Client: The target is a bacterial cupin domain-containing protein: MQITRNTLDTVAGPADWFTGTVYVDTIAGPTQVSPVGAAAVHFTPGARTAWHMHPHGQTIWVTEGVGLCQREGGPIEVIRPGDRVFFEPGENHWHGAAPTRLMTHVAIQQADEQGKPVDWGRHVSDDEYAQAPSLEEGGR

The starting nanobody, numbered sequentially along its chain, is: EVQLVESGGGVVQPGGSLRLSCVASRIDIKDYYMAWYRQTPGNQRDWLATITYKDIASYADSVKGRFTVSRDNAKNTVYLQMNSLRPEDTALYYCRDNQEGYWGQGTLVTVSS

The predicted pose of the binder on its target:
Amino acid sequence: MQITRNTLDTVAGPADWFTGTVYVDTIAGPTQVSPVGAAAVHFTPGARTAWHMHPHGQTIWVTEGVGLCQREGGPIEVIRPGDRVFFEPGENHWHGAAPTRLMTHVAIQQADEQGKPVDWGRHVSDDEYAQAPSLEEGGR
Amino acid sequence: EVQLVESGGGVVQPGGSLRLSCVASRIDIKDYYMAWYRQTPGNQRDWLATITYKDIASYADSVKGRFTVSRDNAKNTVYLQMNSLRPEDTALYYCRDNQEGYWGQGTLVTVSS
Repeated sequence: MQITRNTLDTVAGPADWFTGTVYVDTIAGPTQVSPVGAAAVHFTPGARTAWHMHPHGQTIWVTEGVGLCQREGGPIEVIRPGDRVFFEPGENHWHGAAPTRLMTHVAIQQADEQGKPVDWGRHVSDDEYAQAPSLEEGGR
Repeated sequence: EVQLVESGGGVVQPGGSLRLSCVASRIDIKDYYMAWYRQTPGNQRDWLATITYKDIASYADSVKGRFTVSRDNAKNTVYLQMNSLRPEDTALYYCRDNQEGYWGQGTLVTVSS
């Protein structure tokens, strides 16, 4: 049993993989025996990941705010606290915060047999991001 | 607790090279991801490179092709080979344990003519 206290510094998400300001708190790093990585990811309003995929899929669990996600070839979907999204292995996708709301989610993914957890693609452009559905239509 | 000690920083001319070392204790780095970050005054730490427990490296675009991360598991040490250094590479360089999130104290690199 190993306890890591909530005293470690938050890191900024790299600009190569995120648009806008994103903060990351590690929950678990992958190991050779347990190749599961997990982090709490805090998106400021309008911030989002680049397009990316995970070799064994990714689960996100929204804990705060209002988020957006999209698979390649699908519509942008609104996600809210308590929602869980599973992105299939090799599924190109992105996720982030709504334009005027922050969003926090836990991200969980498994590294592949080479220890690689993610394949990053291009940033989500402002034009692509602007295709998000209106939050006011749901009254939320 | 995990301890990380960086070394190898110094003053170098533009176009020069340095090799940073990070010696870990109280963890066995062979099982974990290890990373390098850097920080300039008044700014947050910027990610530079990660090496997996299978020796797969990834790099920030700003350093790709110039920096190489590696490890020696027998010495419990992570390295950052920095080539073609530029004035904008001037920073405090940190090693990080990506499993639990411990930091070293940093080693200063200054690139100036």

Consultant: All structures and binding outcomes here are computational estimates, not measurements.

Client: What does N98W/Y102E do? The binder's Asn98, in CDR3, grazes target Thr26 and Gly29, and its Tyr102 rests on target Leu8.

Consultant: The modelled interaction gets much weaker, and no reliable bound arrangement emerges. Tryptophan may be too bulky here, or glutamate may be a poor neighbour for the nonpolar leucine.

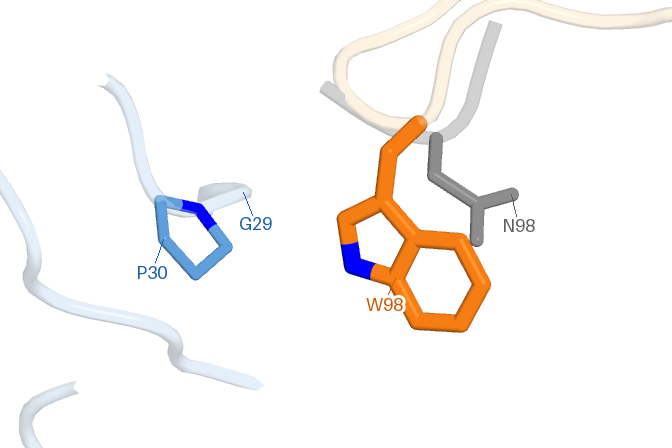
N98W near target Gly29 and Pro30, with the old side chain gray, the new one orange and target residues blue. Dashes in these pictures mark polar contacts in a single prediction; the discussion ignores those that don't recur across predictions.

Client: And Y32K/I56L? Tyr32 in CDR1 lies against target Thr31, and Ile56 in CDR2 against target Gln114.

Consultant: This variant is expected to be a far weaker binder. Its placement is uncertain, so contacts cannot tell us whether the lost ring, the added charge or the altered branching matters.

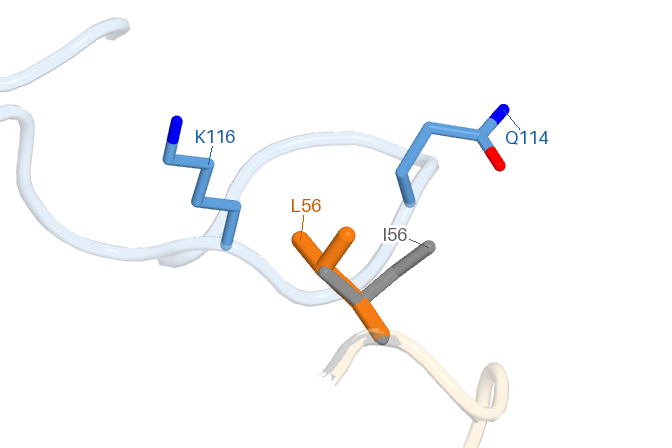
I56L, laid onto the parent's pose, near target Gln114 and Lys116.

Client: How about D31E/N98R? Asp31 in CDR1 only brushes target Pro30, Thr31 and Gln32, much as binder Asn98 brushes target Thr26 and Gly29.

Consultant: Predicted binding falls sharply, leaving no dependable pose. Both mutations lengthen a side chain, possibly where there is little room.

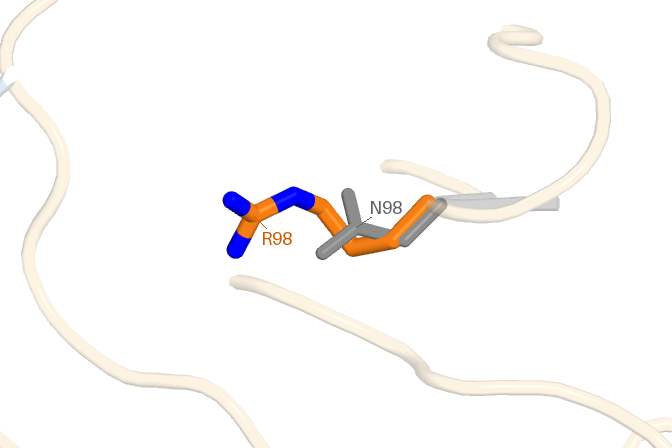
N98R, laid onto the parent's pose, with no target residue close enough to draw.

Client: K54S/E100D shortens two binder side chains. Lys54 in CDR2 leans on target Gln114, while Glu100 in CDR3 skims target Gln2, Thr4 and Leu8. What follows?

Consultant: A much weaker modelled interaction, with no clear docking position. The shorter residues may fail to reach their partners, though either could be responsible.

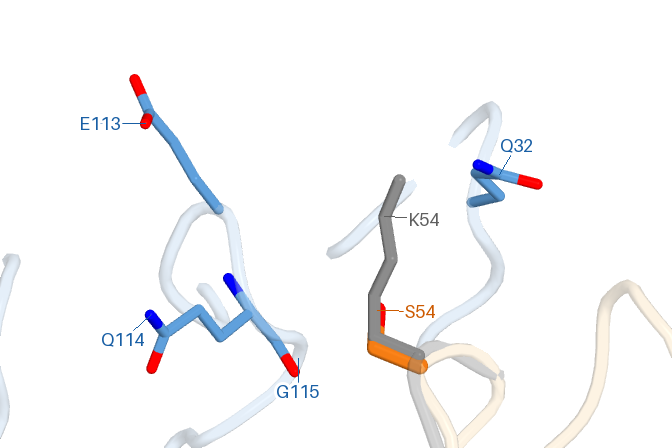
K54S near target Gln32, Glu113, Gln114 and Gly115.

Client: What about Y33W/R96E? Tyr33 in CDR1 touches target Pro30 and Pro117 and hydrogen-bonds to the target's Gly115 backbone. Arg96 in CDR3 hydrogen-bonds to target Thr26.

Consultant: The nanobody is expected to be a much weaker binder and cannot be placed with confidence. Reversing the charge at 96 may cost that residue's hydrogen bond, and the larger ring may fit less well.

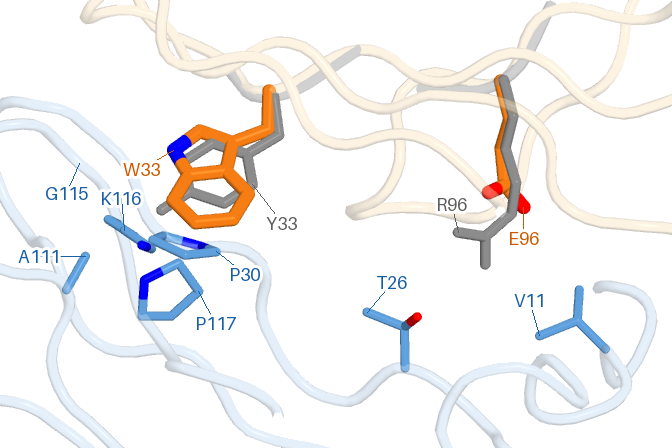
Y33W/R96E, laid onto the parent's pose, near target Thr26, Pro30, Gly115 and Pro117.

Client: I56Y/Y59F changes CDR2, where Ile56 meets target Gln114 and Tyr59 hardly reaches target Asp16. How does it fare?

Consultant: The modelled interaction gets stronger, and this becomes the parent sequence. Binder Tyr56 lies against target Lys116, binder Thr52 gains a hydrogen bond to the target's Gln114 backbone, and the new Phe59 makes no lasting contact. An aromatic ring can cover lysine's hydrocarbon stem, making Y56's contact a plausible contributor, although neither mutation is tested alone.

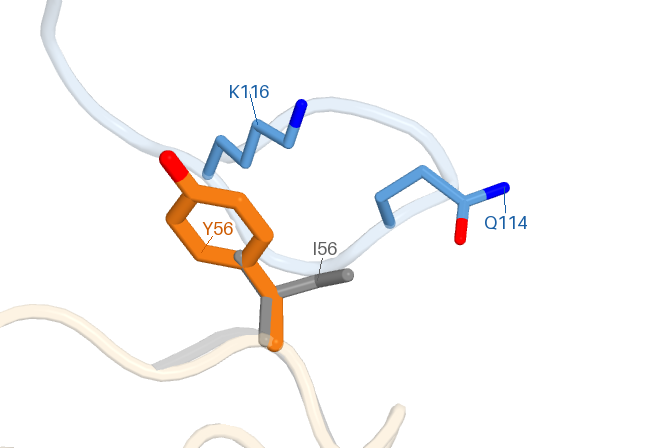
I56Y near target Gln114 and Lys116.

Client: And Y53W/Y102R? Tyr53 in CDR2 contacts target Pro30, Thr31, Gln32 and Gly115, with a hydrogen bond to the Thr31 backbone. Binder Tyr102 sits on target Leu8.

Consultant: This is expected to be a stronger binder, so both mutations join the parent sequence. Trp53 gives up the hydrogen bond but keeps those neighbours and adds target Pro35, while Arg102 still touches the leucine. Binder Asn98 gains a hydrogen bond to the target's Pro30 backbone, though binder Tyr33 loses target Pro117 and binder Arg96 its bond to target Thr26. Broader ring contact with the prolines may outweigh these losses.

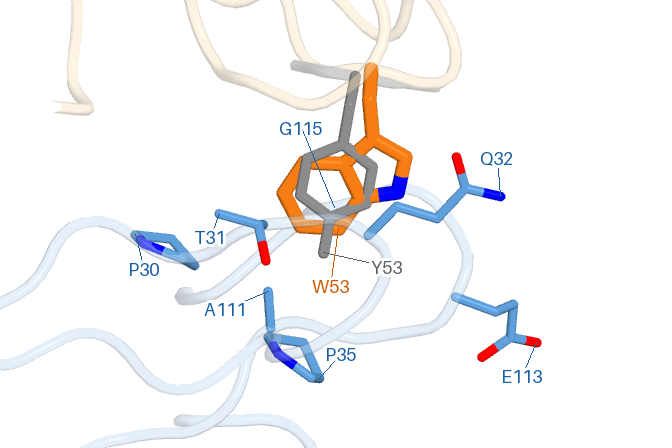
Y53W among target Pro30, Thr31, Gln32, Pro35 and Gly115.

Client: What happens with W53R/Y56I? It replaces that tryptophan and the binder tyrosine resting on target Lys116.

Consultant: The modelled interaction becomes far weaker, with no trustworthy pose. Removing both CDR2 rings probably sacrifices flat surfaces that suit these target loops.

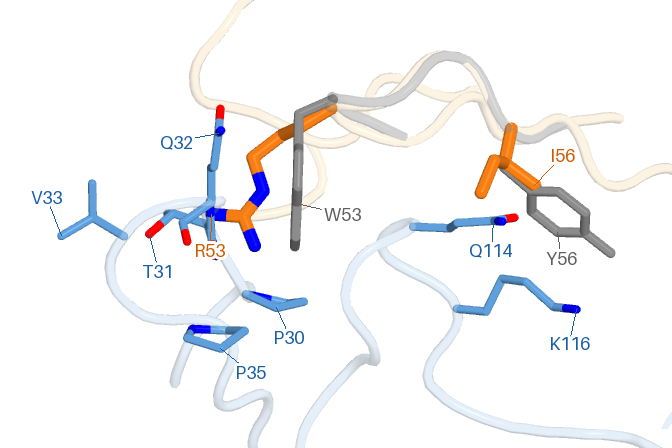
W53R/Y56I, laid onto the parent's pose, near target Pro30, Pro35, Gln114 and Lys116.

Client: How about K54L/R96T? Binder Lys54 contacts target Gln114, and binder Arg96 now only grazes target Val11 and Thr26.

Consultant: A much weaker binder is expected, and its position is unresolved. Both mutations remove a long, positively charged side chain, so reach or charge may matter even where direct contact is light.

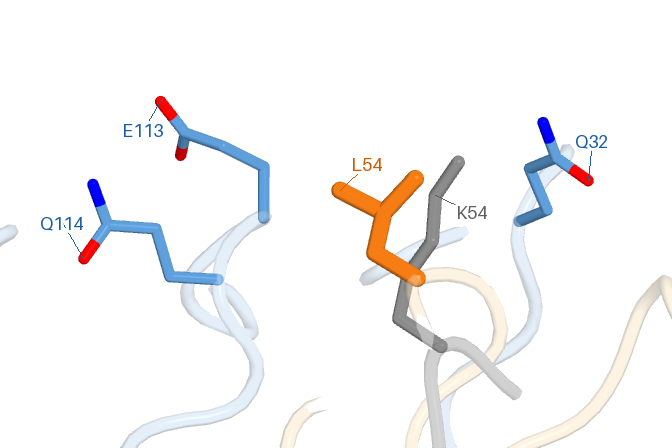
K54L near target Gln32, Glu113 and Gln114.

Client: And Y33W/Y56R? Binder Tyr33 touches target Pro30 and Gly115, hydrogen-bonding to the latter's backbone, while binder Tyr56 meets target Lys116.

Consultant: The modelled interaction gets weaker. Trp33 keeps the old contacts and adds target Pro117, and framework Gln44 picks up target Tyr23. However, Arg56 shifts to target Gln114, and binder Trp53 loses target Pro35. Arginine may be unwelcome beside the target's positive Lys116.

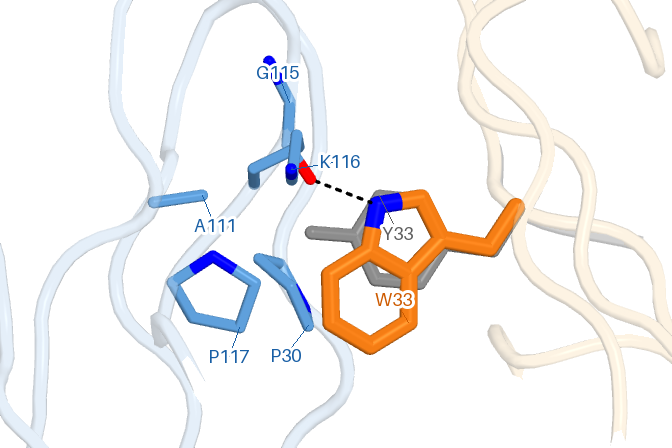
Y33W near target Pro30, Gly115 and Pro117.

Client: What does Y33F/R96Y do? It removes the hydroxyl from binder Tyr33, which bonds to target Gly115, and replaces the binder arginine brushing target Val11 and Thr26.

Consultant: It is expected to be a weaker binder. Phe33 stays against target Pro30 and Gly115 without the hydrogen bond, Tyr96 adds no contact, and binder Asn98 loses its bond to target Pro30. Those missing bonds may explain the decline.

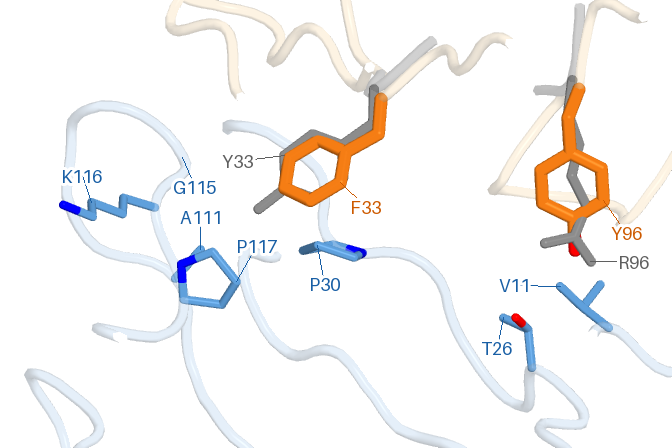
Y33F/R96Y near target Val11, Thr26, Pro30 and Gly115.

Client: What about Y32R/N98G? Binder Tyr32 rests on target Thr31, and binder Asn98 hydrogen-bonds to the target's Pro30 backbone.

Consultant: The modelled interaction gets stronger, making this the parent sequence. Both new residues touch the target only lightly. However, binder Gln99 gains a backbone-to-backbone hydrogen bond with target Gly29 and contact with target Thr31, while binder Tyr33 regains target Pro117. Glycine may let CDR3 settle closer, though Arg32 could also contribute.

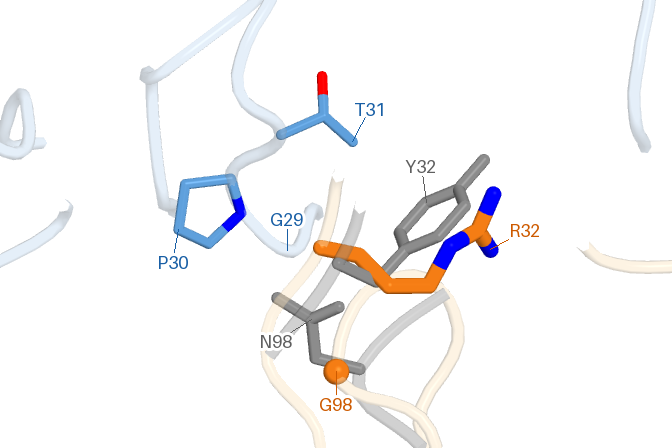
Y32R/N98G near target Gly29, Pro30 and Thr31.

Client: And Y56R/E100D? Binder Tyr56 lies on target Lys116. Binder Glu100 now contacts target Gln2 and Thr4, hydrogen-bonding to the threonine.

Consultant: The expectation is a far weaker binder. Arg56 merely skims target Gln114, Asp100 keeps only faint contacts and no hydrogen bond, and binder Arg102 leaves target Leu8. Aspartate may be too short, compounding the loss of the ring at 56.

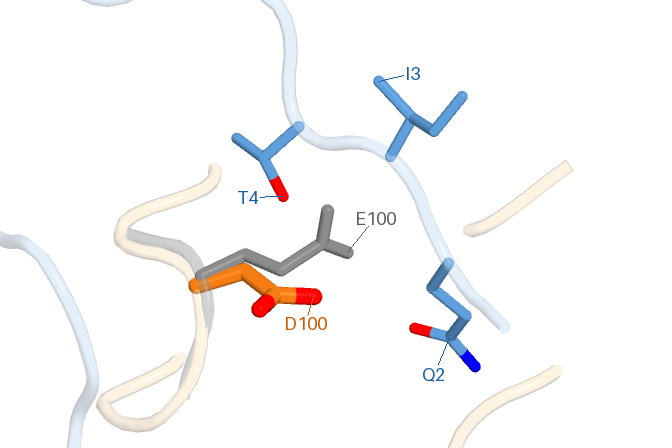
E100D near target Gln2, Ile3 and Thr4.

Client: How does K30L/W53H fare? Lys30 in CDR1 scarcely meets target Gln32, while binder Trp53 spans target Pro30, Thr31, Gln32, Pro35, Ala111 and Gly115.

Consultant: The modelled interaction gets much weaker, and no convincing complex forms. Smaller, more polar histidine probably cannot cover that patch, although the lost lysine may matter too.

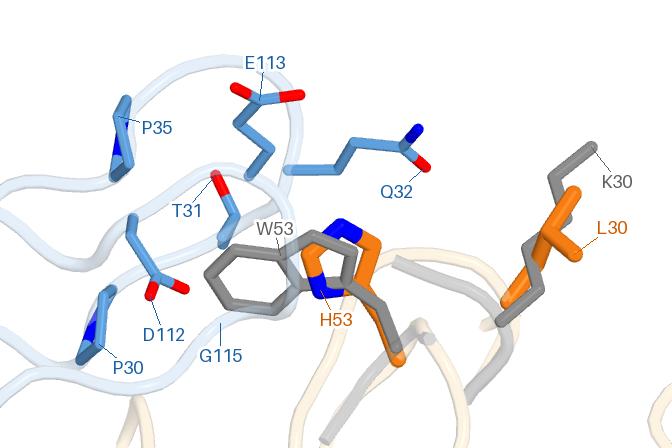
K30L/W53H, laid onto the parent's pose, near target Pro30, Thr31, Gln32 and Pro35.

Client: W53Y/Y56I restores the binder's starting residues at that patch and beside target Lys116. What is the result?

Consultant: It is expected to be a much weaker binder than the parent sequence. Tyr53 misses target Pro35 and Ala111, while Ile56 still touches target Lys116. This suggests that tryptophan's extra reach matters, though isoleucine may also cover the lysine less well.

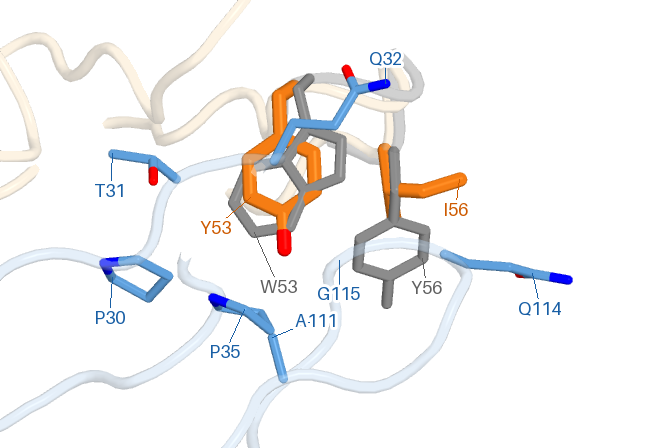
W53Y/Y56I near target Pro30, Pro35, Ala111 and Gln114.

Client: And Y56F/G98R? Binder Tyr56 contacts target Lys116, and binder Gly98 lightly brushes target Gly29 and Pro30.

Consultant: The modelled interaction is far weaker, with no settled pose. Every variant with a bulky residue at 98 fares poorly, hinting that the loop's shape needs something small. A role for the tyrosine's hydroxyl remains possible.

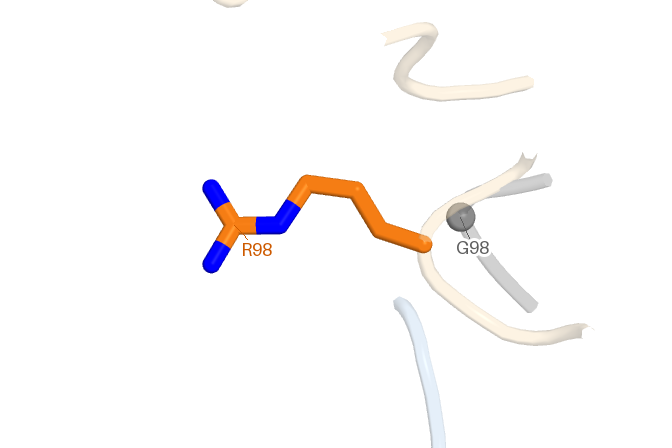
G98R, with no target residue close enough to draw.

Client: Which design comes out best overall?

Consultant: The one carrying Y32R/Y53W/I56Y/Y59F/N98G/Y102R. It has a confidently predicted interface and is expected to be a much stronger binder than the start: EVQLVESGGGVVQPGGSLRLSCVASRIDIKDRYMAWYRQTPGNQRDWLATITWKDYASFADSVKGRFTVSRDNAKNTVYLQMNSLRPEDTALYYCRDGQEGRWGQGTLVTVSS

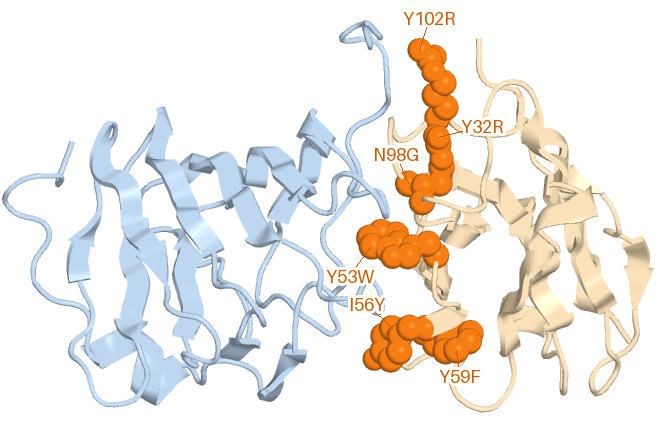
The final complex, with the target pale blue, the binder pale orange and side chains that differ from the start as orange spheres.

Client: So what does this target want from a binder?

Consultant: The predictions favor aromatic side chains against its loops: tryptophan at binder position 53 over target Pro30 to Gln32, Pro35 and Ala111; tyrosine at 56 along target Lys116; and tyrosine at 33, hydrogen-bonded to target Gly115. Nearby, they favor keeping binder Lys54 against target Gln114.

In CDR3, they favor glycine at 98, beside Gln99's backbone bond to target Gly29, and long side chains: Arg96 reaching target Thr26, Glu100 reaching target Thr4, and Arg102 lying on target Leu8. The unchanged framework takes part too, with Arg45 forming a salt bridge to target Asp9, and its Trp47 and Trp103 covering target Pro14 and Val11.

The predictions argue against bulk at binder position 98, smaller rings at 53, arginine at 53 or 56, shortening 100, and removing positive charge at 54 or 96. Because the mutations come in pairs, each single-position preference remains an inference.